# Tuning a nanobody against a GlcNAc-PI de-N-acetylase

The target was a GlcNAc-PI de-N-acetylase from the Terrabacteria group, possibly just one domain of the protein. The binding site took in its N-terminus, part of a helix, and neighboring strands and loops.

Target sequence: MTVADLLVVVAHPDDETLHCGGLLHRTALRGGTTVTVTLTRGGAGRTLGMCTEEDLPALREQELRRATEALGVTCAEVHDLPDGGLSDHEATGTTLVLEALRRWKPHRVVAFPPNGMNGHPDHRAAHRIALAALDRYQASPDVLLVTSTIQYTEPARPGFLDPRQVEAMRLPATLRMQVGDALEAKLRAMGHYETQARSVAKILRCYPETLLTEAFHRATG

Starting nanobody: QVQLVESGGGLVQAGGSLRLSCGASGTSFIINSMGWYRQASGKQRELVASIRSSGSTDYADSVKGRFTISRDNAKNTVYLQMNSLKPEDTAVYYCKALRFIGVDIFVYWGQGTQVTVSS

Here is the predicted structure of the unmutated complex.
Amino acid sequence: MTVADLLVVVAHPDDETLHCGGLLHRTALRGGTTVTVTLTRGGAGRTLGMCTEEDLPALREQELRRATEALGVTCAEVHDLPDGGLSDHEATGTTLVLEALRRWKPHRVVAFPPNGMNGHPDHRAAHRIALAALDRYQASPDVLLVTSTIQYTEPARPGFLDPRQVEAMRLPATLRMQVGDALEAKLRAMGHYETQARSVAKILRCYPETLLTEAFHRATG
Amino acid sequence: QVQLVESGGGLVQAGGSLRLSCGASGTSFIINSMGWYRQASGKQRELVASIRSSGSTDYADSVKGRFTISRDNAKNTVYLQMNSLKPEDTAVYYCKALRFIGVDIFVYWGQGTQVTVSS
Repeated sequence: MTVADLLVVVAHPDDETLHCGGLLHRTALRGGTTVTVTLTRGGAGRTLGMCTEEDLPALREQELRRATEALGVTCAEVHDLPDGGLSDHEATGTTLVLEALRRWKPHRVVAFPPNGMNGHPDHRAAHRIALAALDRYQASPDVLLVTSTIQYTEPARPGFLDPRQVEAMRLPATLRMQVGDALEAKLRAMGHYETQARSVAKILRCYPETLLTEAFHRATG
Repeated sequence: QVQLVESGGGLVQAGGSLRLSCGASGTSFIINSMGWYRQASGKQRELVASIRSSGSTDYADSVKGRFTISRDNAKNTVYLQMNSLKPEDTAVYYCKALRFIGVDIFVYWGQGTQVTVSS
């Protein structure tokens, strides 16, 4: 049995790299045990002509495995809750995360903030799932919620919080890190997500700070 | 720089007891988590017990009820009381300390101390 120094709970393959890639890699470089828990295989995403829609979940899981390996992640746990449907499966998601917490007994947990960063309903559901699991777990790991030092400006999408709600709910960044020496690994990991190239390019164009700086709100005292 | 120094290992007969200690030096800061891992010959290193600065603990199933971890936060020292020792507890026991500085997580290992339980 191994204890995780850092455990990250996310919704879709690539979330861990985009929001926590630097933190994951730096922790691994310092000899820390790192675990990711990804609740979906991202099956509702675009194929970009690389596979059928039926094959996309398996391809995205393979991309996740390559990306987390590049970051030095000790174990990448992947689940198959429906992409786009996490809010309908919060009880199951809570059980899955609670089992991971009991297995890995993490010292620090990272999760999505209440606004999901960008209002995405799956990110918001993953936040609620992680917090519900932590409440039931009753140990007291250090909990960080991902946040941003820049304003989210994307147009409203169906099911997403509108941009004013996203901004109004944005948590202050109480902890920040420069990705620095972990940047090469973060970029390599992002490169393994070939099916997500449009999303990655958009983030680089619109939110380049997420490449260079990772920000968190410390939720526990 | 944090340095971990283990003590208390040795040879003991089955059913006996040992108390391991590990002191962290080189820092005035509270260590967020401290714990013990063990590695038997030819096996992978495994968690034995860990304790957070809050006092919250975790134990491997194989040692629950026999081993007790405790810490003195003022001295940055962790202890492992090992009772009802069995030959399968024979291993090198390593102290581990974990410190958070902002978002950064720093991991420190001790050099290890041998515990040998004879039948």

Nothing was measured at the bench: every structure and outcome here was computed. Numbering runs sequentially along each chain, without an antibody scheme. Each mutant was built on and compared with the best design so far, called the template.

## 1. F100Q/V103M/I105P

These changes all fell in the binder's CDR3. F100 lay against the target's H107, R108 and D142, and I105 against L6, T27 and R108. V103 touched L175, R176, M177 and F216, and its backbone hydrogen-bonded to R108.

For this variant, predicted affinity declined sharply. No reliable binding mode emerged. Lost aromatic packing, a longer side chain or proline's backbone restriction could each have been responsible.

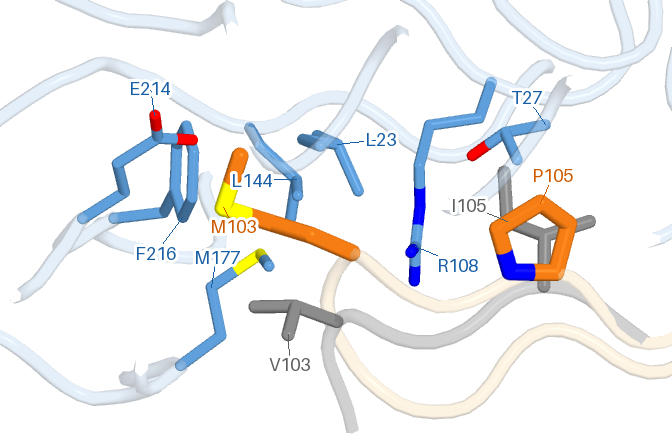
V103M and I105P overlaid on the template's pose near T27, R108, M177 and F216, with old side chains gray, new ones orange and target residues blue. These views use one predicted model apiece and draw its polar contacts as dashes; the text counts only contacts that most of the models share.

## 2. K96V

K96, in CDR3, formed a salt bridge with the target's D5.

For binding to the target, K96V was predicted to be severely detrimental. The nanobody could no longer be placed with confidence. Valine is short and uncharged, so the missing salt bridge was the likely cause.

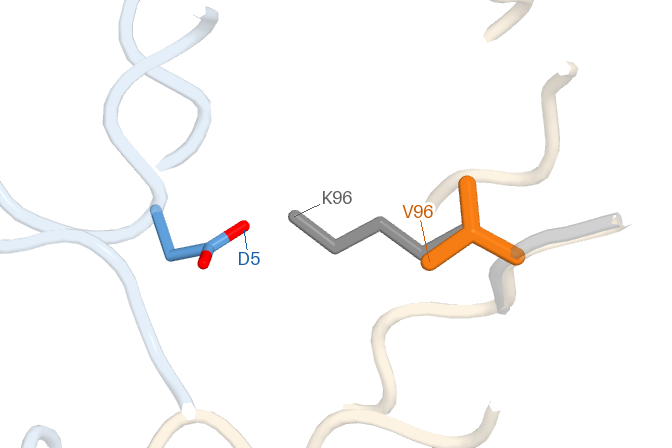
K96V overlaid on the template's pose beside target D5.

## 3. F100Y

This change added a hydroxyl to the ring resting on the target's H107, R108 and D142.

Following F100Y, the modelled complex showed badly impaired binding. With no trustworthy pose to inspect, I can only guess that the hydroxyl lacked room or a hydrogen-bond partner.

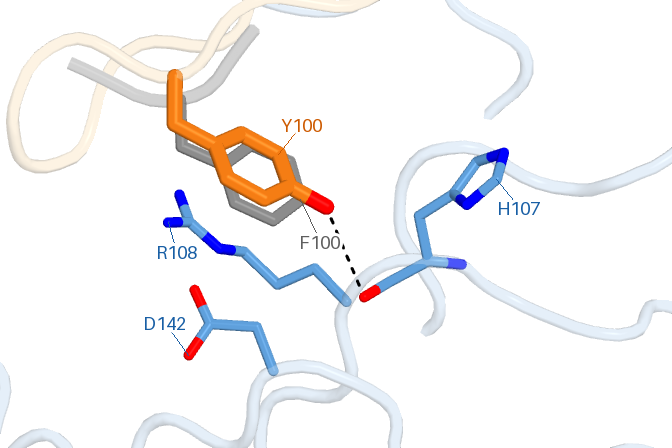
F100Y with target H107, R108 and D142.

## 4. S33A/L98F/I105L

S33, in CDR1, touched and hydrogen-bonded to the target's H107. In CDR3, L98 sat against D5 and H107, and I105 against L6, T27 and R108.

With these changes, expected affinity decreased steeply. The pose became uncertain. Alanine removed a hydrogen-bonding group and phenylalanine may have crowded H107, but the effects could not be separated.

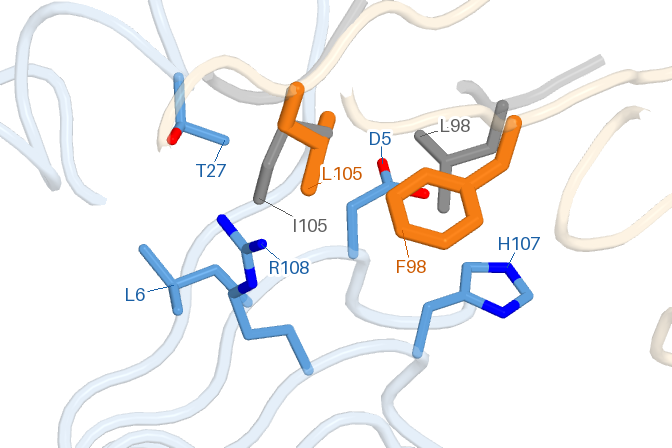
I105L and L98F among target D5, L6, T27, H107 and R108.

## 5. R52Y/L98I

R52, in CDR2, hydrogen-bonded to the backbone of the target's P106, while L98 contacted D5 and H107.

Relative to the template, R52Y/L98I made the predicted interaction much weaker. No convincing complex formed. Tyrosine may have been a poor stand-in for arginine's flexible donor group, or isoleucine's earlier branch may have fitted badly.

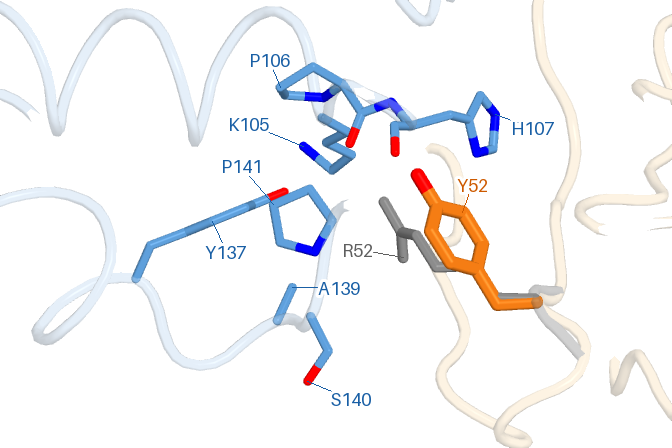
R52Y overlaid on the template's pose near target K105, P106 and H107.

## 6. D58Q/I105L/V107N

D58, in CDR2, leaned on the target's K105. In CDR3, I105 touched L6, T27 and R108, and V107 touched G31.

Honestly, this mutant looked like a wash in the prediction, and the template stayed. Q58 kept the K105 contact and hydrogen-bonded to Y137, L105 shifted to D5, and N107 hydrogen-bonded to D5. Meanwhile the binder's L98 lost D5 and V103 lost R176. The new polar contacts may simply have offset lost packing.

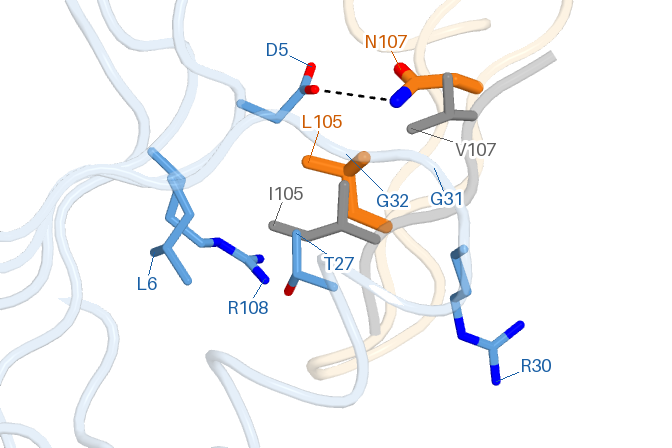
I105L and V107N near target D5, T27, G31 and R108.

## 7. Y59D/D104N

Y59, in CDR2, only grazed the target's K105. D104, in CDR3, salt-bridged to R26 and R30 on the target helix.

For the Y59D/D104N variant, computed affinity fell a long way. It had no dependable pose. I suspected the loss of negative charge facing those arginines, although Y59D could also have contributed.

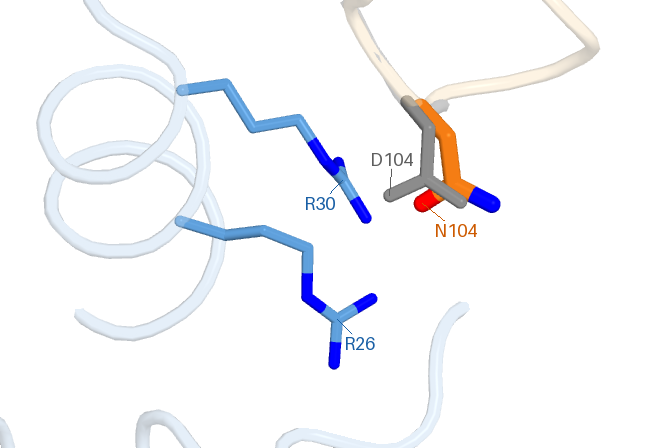
D104N overlaid on the template's pose with target R26 and R30.

## 8. G102D

G102, in CDR3, hydrogen-bonded through its backbone to the target's R108.

For predicted binding, G102D was strongly detrimental. The binding mode was left unresolved. Aspartate holds its charge close to the backbone, which may have disturbed the loop or sat poorly beside the target's nonpolar L175.

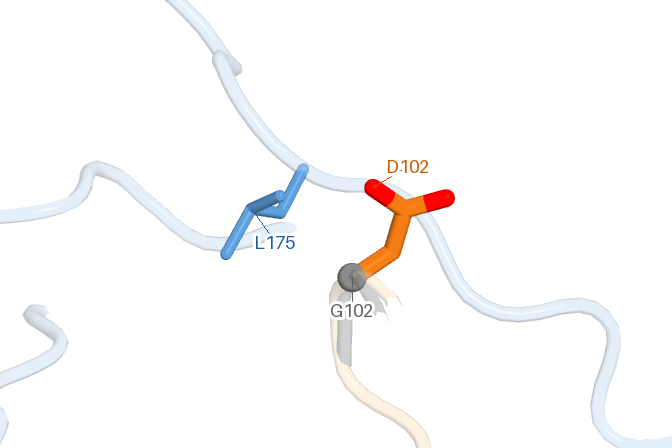
G102D beside target L175.

## 9. S56W/D58V

Both positions were in CDR2. S56 just brushed the target's A139 and S140, and D58 rested on K105.

Following S56W/D58V, the complex showed improved predicted binding, and this became the template. W56 settled onto A139 and V58 stayed against K105. The binder's R52 also gained packing on H107, and V103 on L23. Valine may have suited the hydrocarbon stem of K105, though either change could have driven the gain.

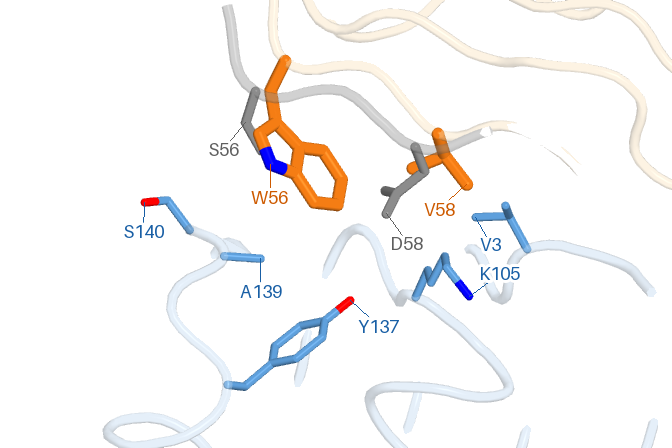
D58V and S56W near target K105, Y137, A139 and S140.

## 10. W56D

This swapped the tryptophan lying on the target's A139 for a small acid.

With W56D, expected affinity stayed put, and W56 was retained. D56 made no lasting target contact, and the binder's S33 lost its hold on H107. The tryptophan thus seemed dispensable, which pointed indirectly to V58 as the useful part of mutant 9.

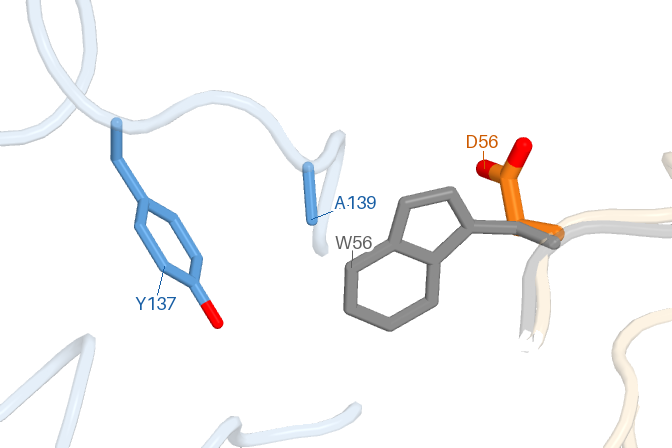
W56D near target Y137 and A139.

## 11. R52F/W56S/V58D

R52 hydrogen-bonded to the backbones of the target's P106 and S140 and lay against H107. W56 touched A139, and V58 touched K105.

Relative to the template, these changes made the modelled interaction far weaker. No credible pose remained. Positions 56 and 58 had merely reverted, so this was the starting design plus R52F. That implicated phenylalanine, whose ring cannot donate hydrogen bonds to backbone carbonyls.

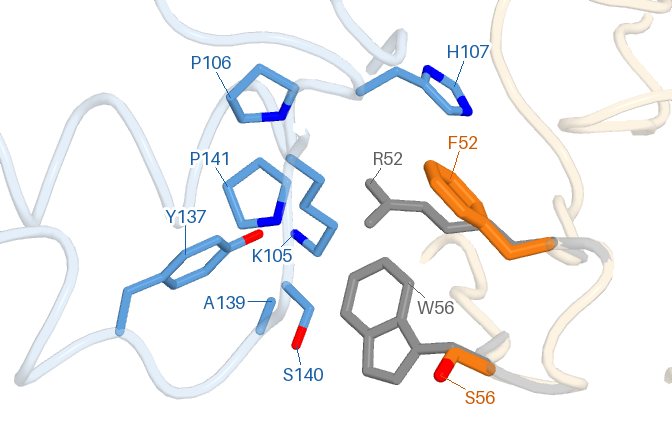
R52F and W56S overlaid on the template's pose near target P106, H107, A139 and S140.

## 12. L98R

L98 was nestled against the target's D5 and H107.

Honestly, the L98R mutant looked like a big step backward in the prediction. Its placement was unreliable. Despite the nearby acid, arginine was probably too long or polar for this spot, and the binder's K96 already paired with D5.

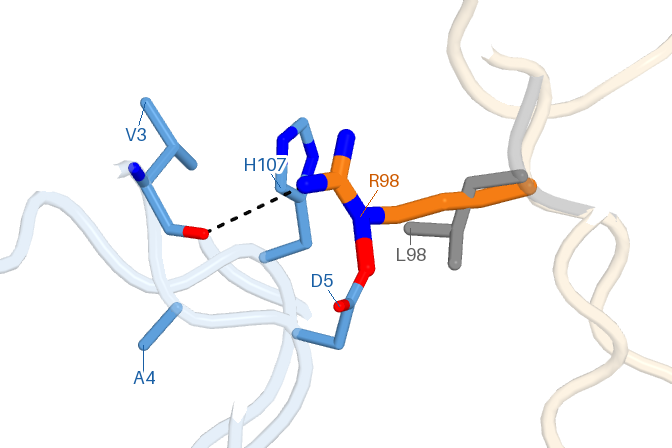
L98R with target V3, A4, D5 and H107.

## 13. K96R

This change kept the positive charge that paired with the target's D5 but altered its shape.

For the K96R variant, predicted affinity improved greatly, making it the template. R96 preserved the salt bridge, and the binder's R52 gained a hydrogen bond to the backbone of K105. Arginine's longer reach and flat guanidinium group may have engaged the carboxylate better and helped seat the nanobody.

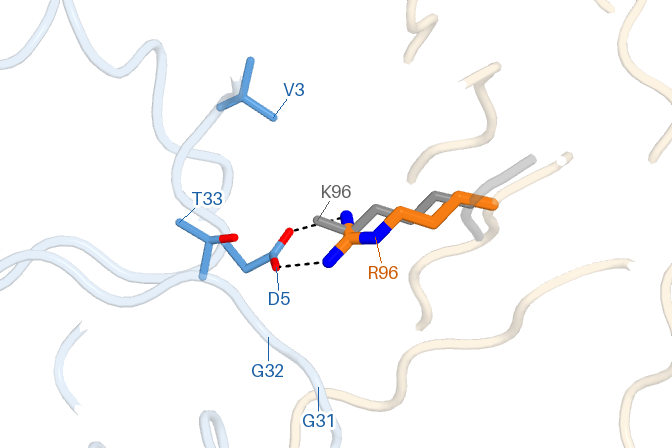
K96R near target V3, D5, G31 and T33.

## 14. F29S/F100L/G102E

F29, in CDR1, had no persistent target contact. F100 covered the target's H107, R108 and D142, and the backbone of G102 bonded to R108.

For binding to the target, this combination was predicted to be beneficial, and it was carried forward. S29 stayed clear of the target, and L100 touched only D142. E102 kept the backbone bond and packed against L175. The binder's V103 gave up L175 and R176, while I105 regained R108. Glutamate's extra methylene may have let it lie on L175 with its charge farther out than aspartate's, but no change was tested alone.

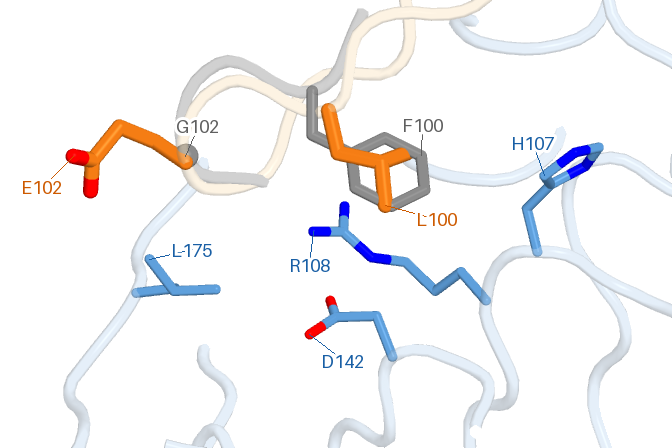
F100L and G102E with target H107, R108, D142 and L175.

## 15. V58L/E102I

V58 sat on the target's K105, while E102 touched L175 and bonded through its backbone to R108.

Following V58L/E102I, the complex showed greatly impaired predicted binding. L58 reached M1 as well as K105. I102 kept the backbone bond but lost L175. Isoleucine's branching or lack of charge may have hurt, although the contacts alone did not explain so large a drop.

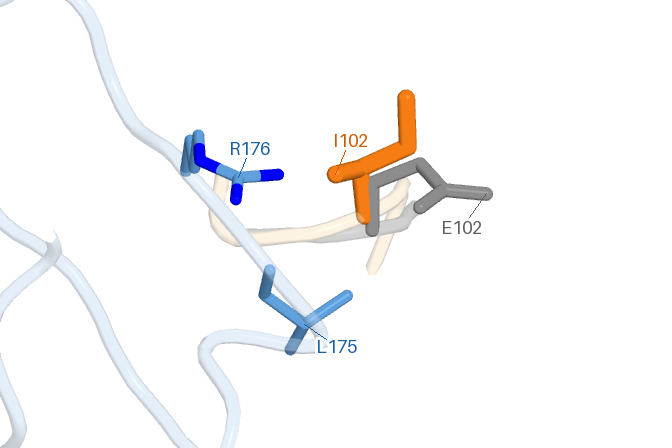
E102I near target L175 and R176.

## 16. S33A/W56N/V58D

S33 hydrogen-bonded to the target's H107, W56 now lay across K105 and A139, and V58 touched K105.

With these changes, expected affinity decreased. A33 hardly reached H107, and N56 hardly reached A139. D58 still contacted K105, and the binder's L47 picked up V3. Since mutant 10 had tolerated losing both the tryptophan and the S33 contacts, V58D was my tentative suspect.

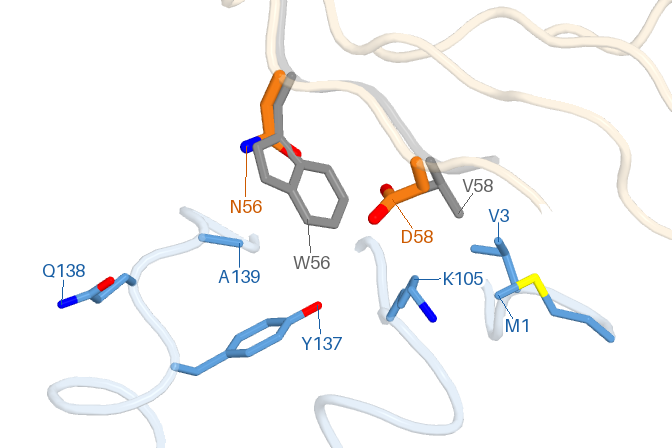
W56N and V58D near target K105, Y137 and A139.

## What this target wants from a binder

The best design was mutant 14, carrying F29S/S56W/D58V/K96R/F100L/G102E. Its predicted binding was far better than the starting nanobody's, with a confidently modelled interface.

Final sequence: QVQLVESGGGLVQAGGSLRLSCGASGTSSIINSMGWYRQASGKQRELVASIRSSGWTVYADSVKGRFTISRDNAKNTVYLQMNSLKPEDTAVYYCRALRLIEVDIFVYWGQGTQVTVSS

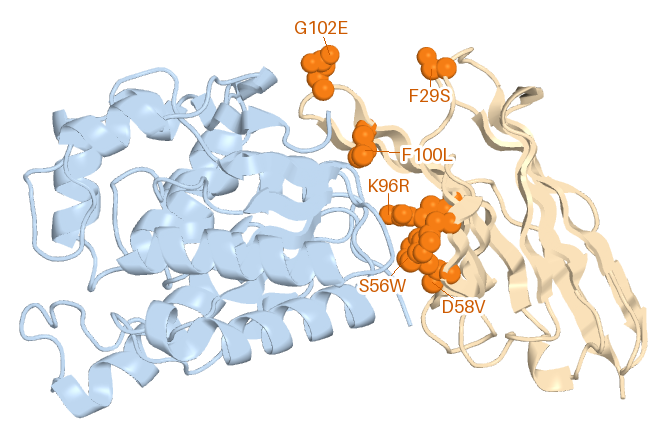
The final complex, with the target pale blue, the binder pale orange and side chains that differ from the start as orange spheres.

The predictions favored a positive charge at binder position 96 facing the target's D5, with arginine well ahead of lysine. They also favored keeping R52 to hydrogen-bond with the backbone of K105 and P106, and leucine at 98 against D5 and H107. An acid at 104 facing R26 and R30 looked worth keeping, though it was never changed alone.

The rest of CDR3 supplied backbone bonds from 102 and 103 to R108, plus nonpolar packing from V103 on M177 and F216 and from I105 near T27. Valine at 58, leucine at 100 and glutamate at 102 were favored only as parts of combinations, while position 56 looked permissive.

The predictions argued against valine at 96, arginine at 98, tyrosine at 100, aspartate at 102 and aromatic rings at 52. Chemical similarity was a poor guide, since F100Y and K96R both looked conservative yet moved predicted binding sharply in opposite directions.